Researcher: The target is a putative bacterial N,N'-diacetylchitobiose-specific phosphotransferase enzyme IIA component, and the binder is a nanobody.

Target sequence: MMSEVETAIFAIITSAGEARASLYEALEKARAGQMVESQQCMSQADMQLRTAHDVQTDLITRDLNGSLPMSLLLVHAQDQLMTTMSEQSLIEQMILLIRDMEVKRGK

Starting design: EVQLVESGGGLVQPGRSLTLSCAASGFTLSDAPLGWYRQAPGKQRELVAAIVDGSTGYADSVKGRFTISRDNAKNSIYLQMNSLRPEDTALYYCAAVELLPFYSSYWGQGTQVTVSS

How does the nanobody sit?

Modeller: Mostly against the target's first helix. With each chain numbered sequentially, not by an antibody scheme, binder Pro33, Tyr37, Leu47, Ala50, Ala95 and Val97 surround target Phe10. Binder Tyr37 hydrogen-bonds to target Thr14, while Arg45 and Lys63 form salt bridges to target Glu18 and Glu4. CDR3 reaches target Leu73, His76 and Gln80. These structures, like every gain, loss or tie that follows, are computed rather than measured.

Researcher: What does Gly35Trp in CDR1 do?

Modeller: It is predicted to bind more weakly. The glycine just grazes target Phe10, and with tryptophan the nanobody cannot be placed reliably. There is probably too little room for the double ring.

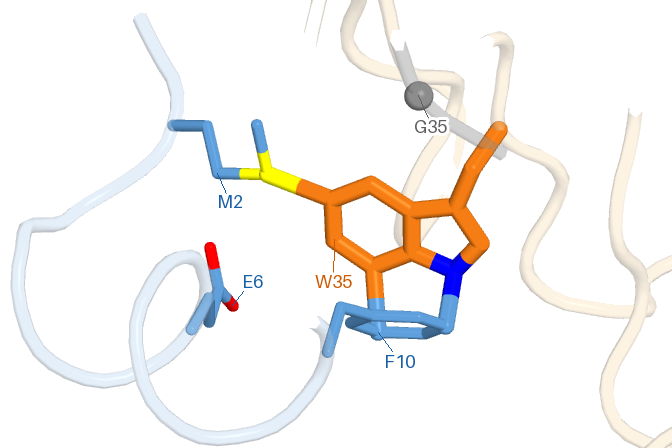
Gly35Trp with target Met2, Glu6 and Phe10, showing the old residue in gray, the new in orange and the target's in blue. The close-ups each come from a single predicted structure, whose polar contacts are dashed; the text follows the consensus of the predictions, so the two can differ.

Researcher: And Tyr103Asp in CDR3?

Modeller: A large predicted gain makes this the best design so far. The tyrosine rests against target His76 and Gln80. Aspartate keeps both contacts, adds target Ile13 and hydrogen-bonds to His76, while binder Phe102 now meets target Arg20. A short hydrogen-bond acceptor seems to suit this polar patch better than a bulky ring.

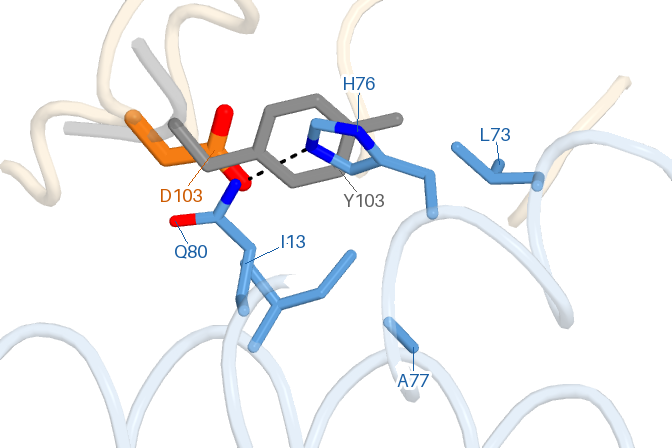
Tyr103Asp with target Ile13, His76 and Gln80.

Researcher: With Asp103 carried forward, what about Tyr58Phe in CDR2?

Modeller: Predicted binding is about the same, so tyrosine stays. Either residue only skims target Ser3, Glu4 and Thr7. The starting hydrogen bond here uses the backbone, which may be why the hydroxyl is dispensable.

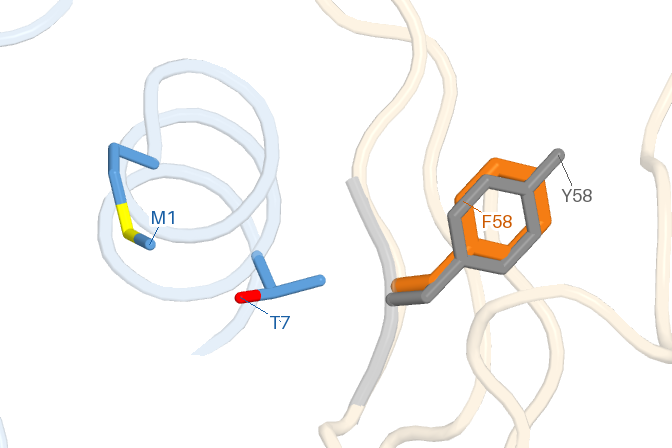
Tyr58Phe with target Met1 and Thr7.

Researcher: How does Val52Leu, also in CDR2, compare?

Modeller: It is roughly level by the score and is not kept. Leucine retains valine's contacts with target Glu6, Ile9 and Leu73 and adds Phe10. Binder Lys63 gains packing against target Glu4, but binder Asp103 loses target Ile13, so the differences may cancel.

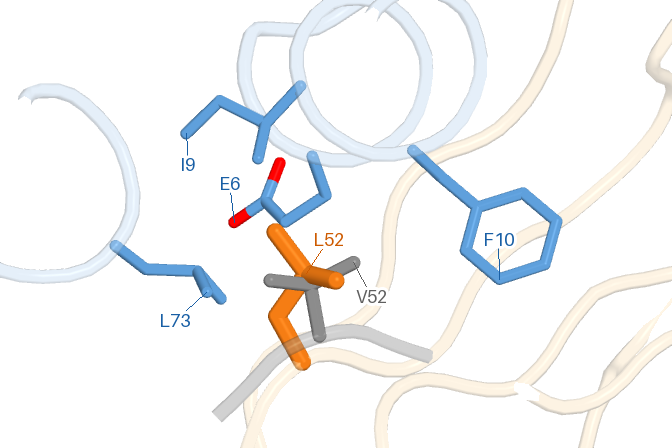
Val52Leu with target Glu6, Ile9, Phe10 and Leu73.

Researcher: What comes of Gly35Ile/Ser55Tyr, across CDR1 and CDR2?

Modeller: A large predicted loss. Beforehand, Gly35 lies near target Phe10 and Ser55 against target Glu6; afterwards, no dependable binding arrangement emerges. Crowding at position 35 would fit the tryptophan result, but neither change is isolated here.

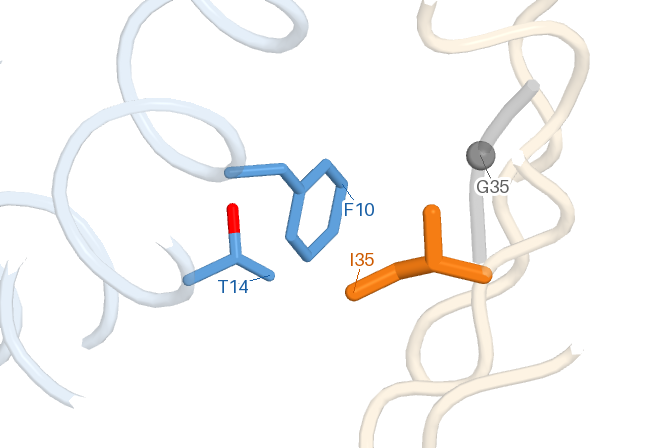
Gly35Ile with target Phe10 and Thr14.

Researcher: And Ala50Tyr in CDR2?

Modeller: This candidate is far inferior by the score. Alanine's methyl fits against target Thr7 and Phe10, whereas tyrosine leaves the nanobody's position uncertain. The ring likely overfills that space.

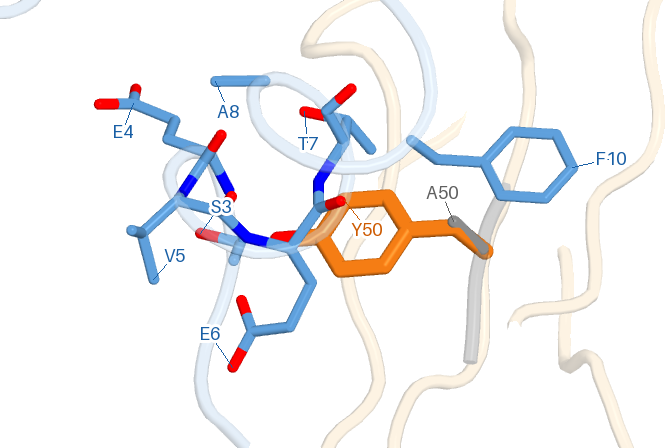
Ala50Tyr laid onto the earlier design's pose, with target residues including Glu6, Thr7 and Phe10.

Researcher: What about Gly57Tyr in the same loop?

Modeller: It is predicted to bind much more weakly. The glycine brushes target Ser3, Glu4, Glu6 and Thr7, where the first helix begins. Tyrosine yields no trustworthy placement, suggesting that the loop passes too close to accommodate a ring.

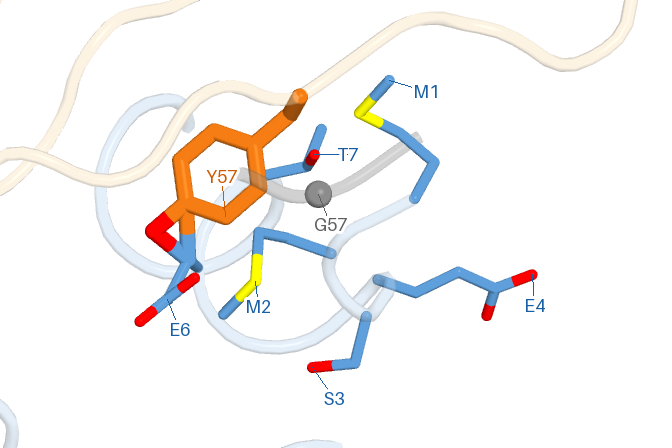
Gly57Tyr with target Ser3, Glu4, Glu6 and Thr7.

Researcher: And Gly57Ser?

Modeller: That gives a predicted loss. Serine hydrogen-bonds to the backbone of target Ser3 and Thr7 and to Thr7's side chain. Binder Val52 gains target Phe10, but binder Ala50 loses target Thr7. The new bonds may not repay the cost of shifting the loop and shedding water.

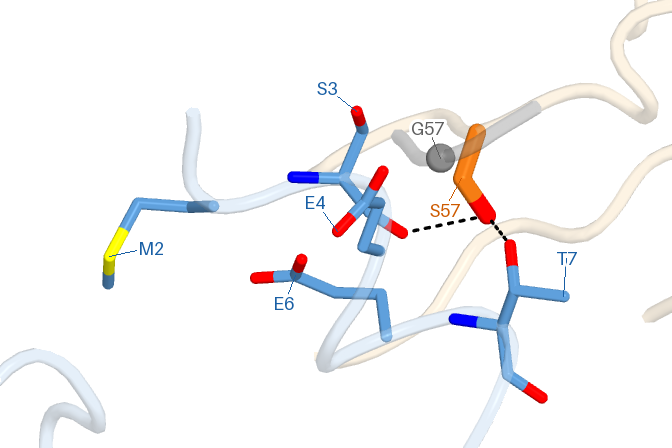
Gly57Ser with target Ser3, Glu4, Glu6 and Thr7.

Researcher: How does Val52His fare?

Modeller: It is inferior by the score. Histidine keeps target Leu73 but gives up Glu6 and Ile9, and binder Asp103 loses target Ile13. Binder Pro33 and Leu99 pick up target Leu73 and His76, respectively. Since leucine is tolerated, position 52 seems to prefer an aliphatic side chain to a polar ring.

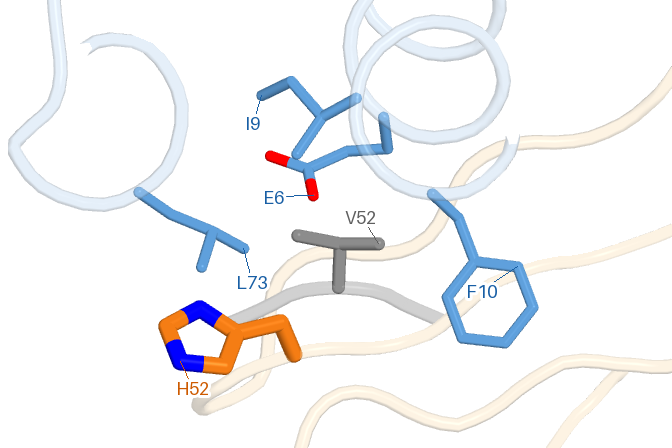
Val52His with target Glu6, Ile9, Phe10 and Leu73.

Researcher: What does the CDR2 pair Thr56Val/Gly57Ser do?

Modeller: The candidate is predicted to bind more weakly. Threonine lightly touches target Ser3 and Glu6, while valine has no consistent partner. Serine here leans on target Glu4. It also loses on its own, so valine's share is unclear.

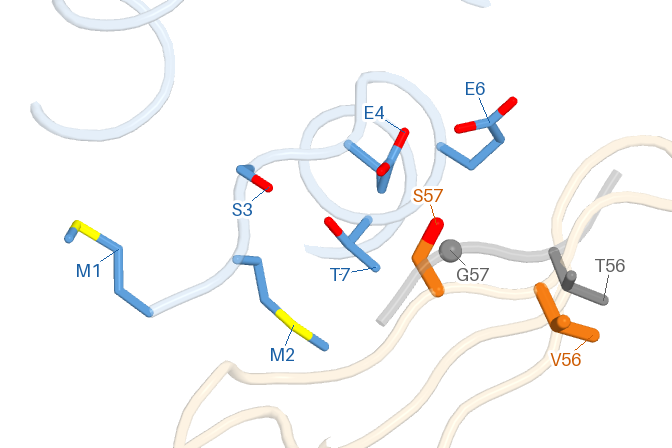
Thr56Val/Gly57Ser with target Ser3, Glu4, Glu6 and Thr7.

Researcher: And Ser105Lys in CDR3?

Modeller: The predicted loss is large. Serine makes only glancing contact with target Thr14, and the lysine complex is too uncertain to interpret. A long, charged side chain may fit poorly against this stretch of helix.

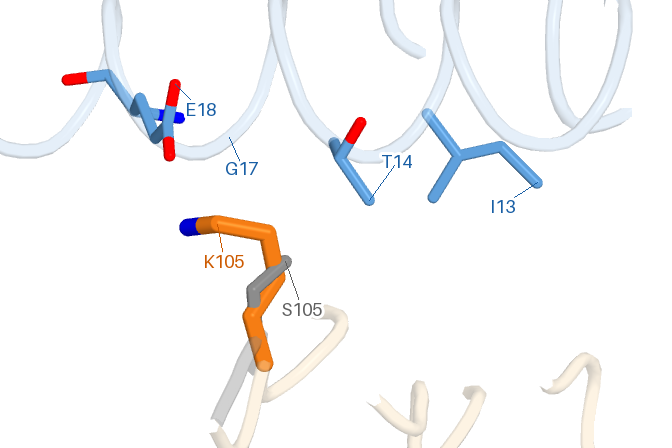
Ser105Lys with target Ile13, Thr14, Gly17 and Glu18.

Researcher: What about Ser55His/Ser105Ile, in CDR2 and CDR3?

Modeller: It is predicted to bind more tightly and becomes the best design so far. Histidine keeps serine's contact with target Glu6, isoleucine spreads over target Ile13, Thr14 and Gly17, and binder Val52 gains target Phe10. A glycine leaves a hollow on a helix surface, which a branched hydrophobic group could cover better than serine or lysine. Still, neither change can be credited separately.

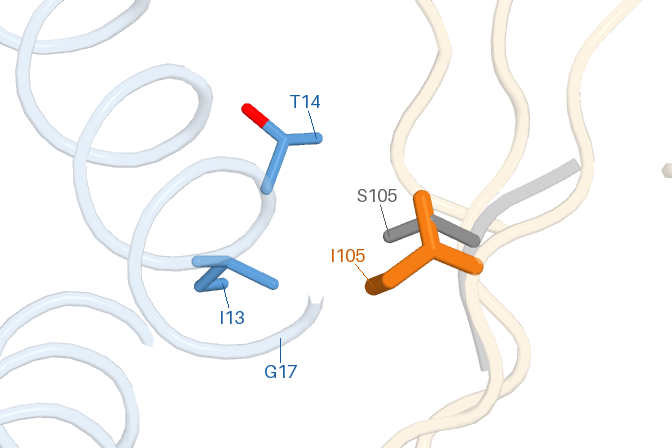
Ser105Ile with target Ile13, Thr14 and Gly17.

Researcher: With both carried forward, how does Asp53Tyr/Ala95Met, in CDR2 and CDR3, compare?

Modeller: By the score it is far inferior. Asp53 lies against target Leu73 and Ala95 against target Phe10, and enlarging both leaves no credible placement. Either could crowd its partner.

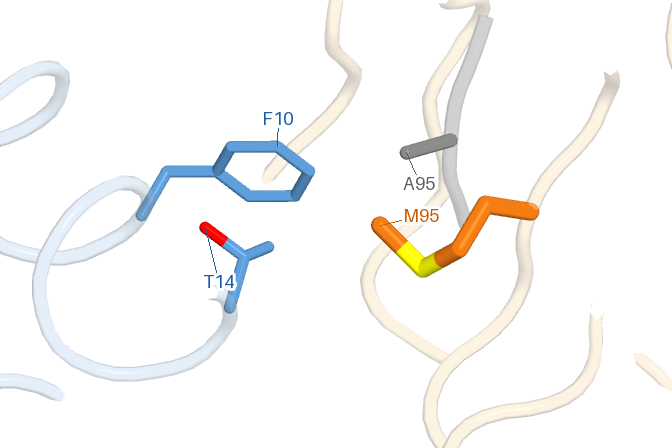
Ala95Met with target Phe10 and Thr14.

Researcher: And Pro33His/Gly57Ser, in CDR1 and CDR2?

Modeller: That brings a large predicted loss. Histidine keeps proline's contact with target Phe10 and adds Leu73, while serine hydrogen-bonds to target Thr7 and the Ser3 backbone. However, binder Val52 loses target Ile9 and Leu73, and binder Phe102 loses target Arg20. The local additions appear to come at the expense of packing elsewhere.

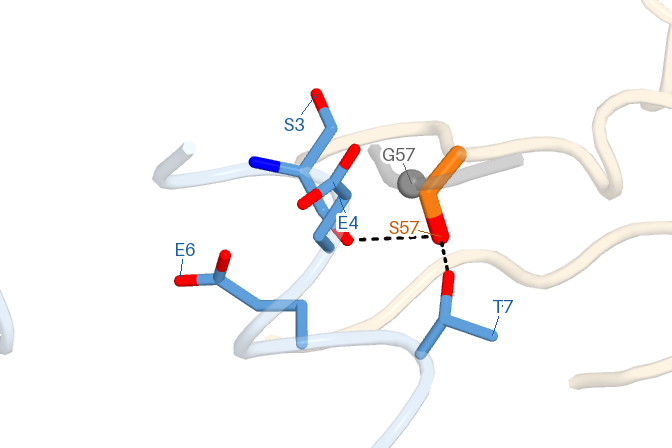
Gly57Ser with target Ser3, Glu4, Glu6 and Thr7.

Researcher: What does Leu100Gly in CDR3 do?

Modeller: It is superior by the score, making it the best design so far. Leucine and glycine alike have only marginal contact with target His76 and Gln80, so the contacts do not explain this. Glycine might let the loop bend with less strain.

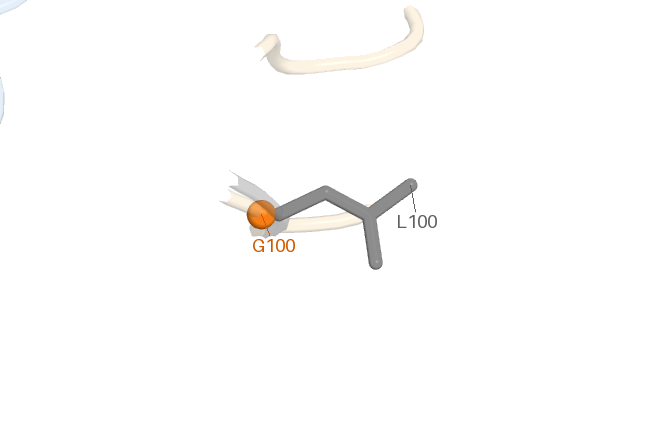
Leu100Gly, with no target residue close enough to draw.

Researcher: How does Gly57Ser fare with Gly100 in place?

Modeller: It is predicted to bind more weakly. Where glycine skims the surface, serine presses on target Glu4 and hydrogen-bonds to the Thr7 backbone. This repeats the earlier result, suggesting that glycine's size or flexibility is worth more than the added bond.

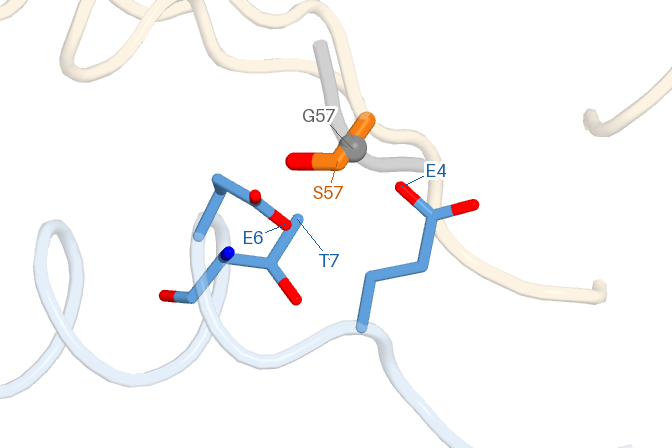
Gly57Ser with target Glu4, Glu6 and Thr7.

Researcher: What about Pro33Glu/Ala50Phe, in CDR1 and CDR2?

Modeller: This candidate is far inferior by the score. Glutamate keeps proline's contact with target Phe10. Phenylalanine meets target Ser3, Glu6 and Thr7 but gives up alanine's contact with Phe10. Binder Leu47 also loses target Ala11, and binder Val52 and Asp53 both lose target Leu73. A ring at position 50 may wedge the surfaces apart, in keeping with the tyrosine result, though glutamate could contribute too.

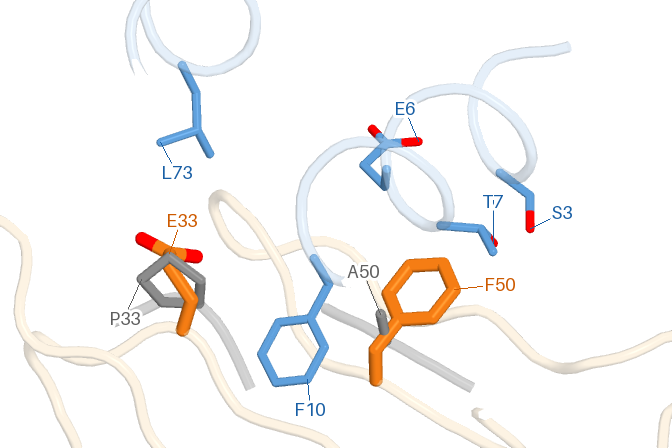
Pro33Glu/Ala50Phe with target Ser3, Glu6, Thr7, Phe10 and Leu73.

Researcher: And Ala95Phe in CDR3?

Modeller: The result is a predicted loss. Phenylalanine keeps alanine's contact with target Phe10 and reaches Thr14, but binder Trp107 loses that same threonine. The ring seems to displace a useful neighbor.

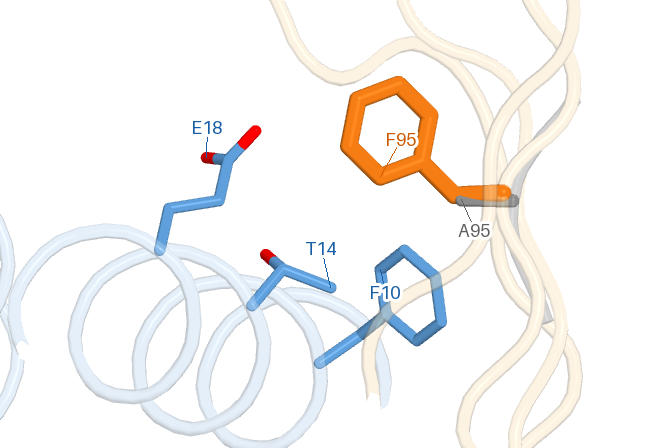
Ala95Phe with target Phe10, Thr14 and Glu18.

Researcher: Which design is best overall?

Modeller: The one carrying Ser55His/Leu100Gly/Tyr103Asp/Ser105Ile. It is predicted to bind much more tightly than the start, with a confidently modelled interface.

Final design: EVQLVESGGGLVQPGRSLTLSCAASGFTLSDAPLGWYRQAPGKQRELVAAIVDGHTGYADSVKGRFTISRDNAKNSIYLQMNSLRPEDTALYYCAAVELGPFDSIYWGQGTQVTVSS

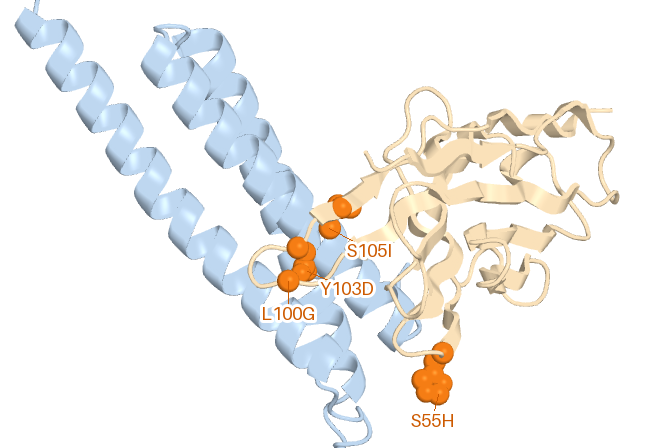
The whole final complex, with the target pale blue, the binder pale orange and side chains that differ from the start as orange spheres.

Researcher: What does this target want from a binder?

Modeller: The predictions favor a snug hydrophobic surround for target Phe10, built from binder Pro33, Tyr37, Leu47, Ala50, Val52, Ala95 and Val97. It is flanked by salt bridges from binder Arg45 and Lys63 and by Trp107's packing. In CDR3 they favor a short acceptor at 103 facing target His76, glycine at 100 and probably a branched hydrophobic residue at 105, though isoleucine appears only alongside His55.

They also favor keeping binder positions 35 and 57 as glycine, 50 and 95 small, and 52 aliphatic. They argue against lysine at 105, and against extra bulk or hydrogen bonds that disturb the packing already in place.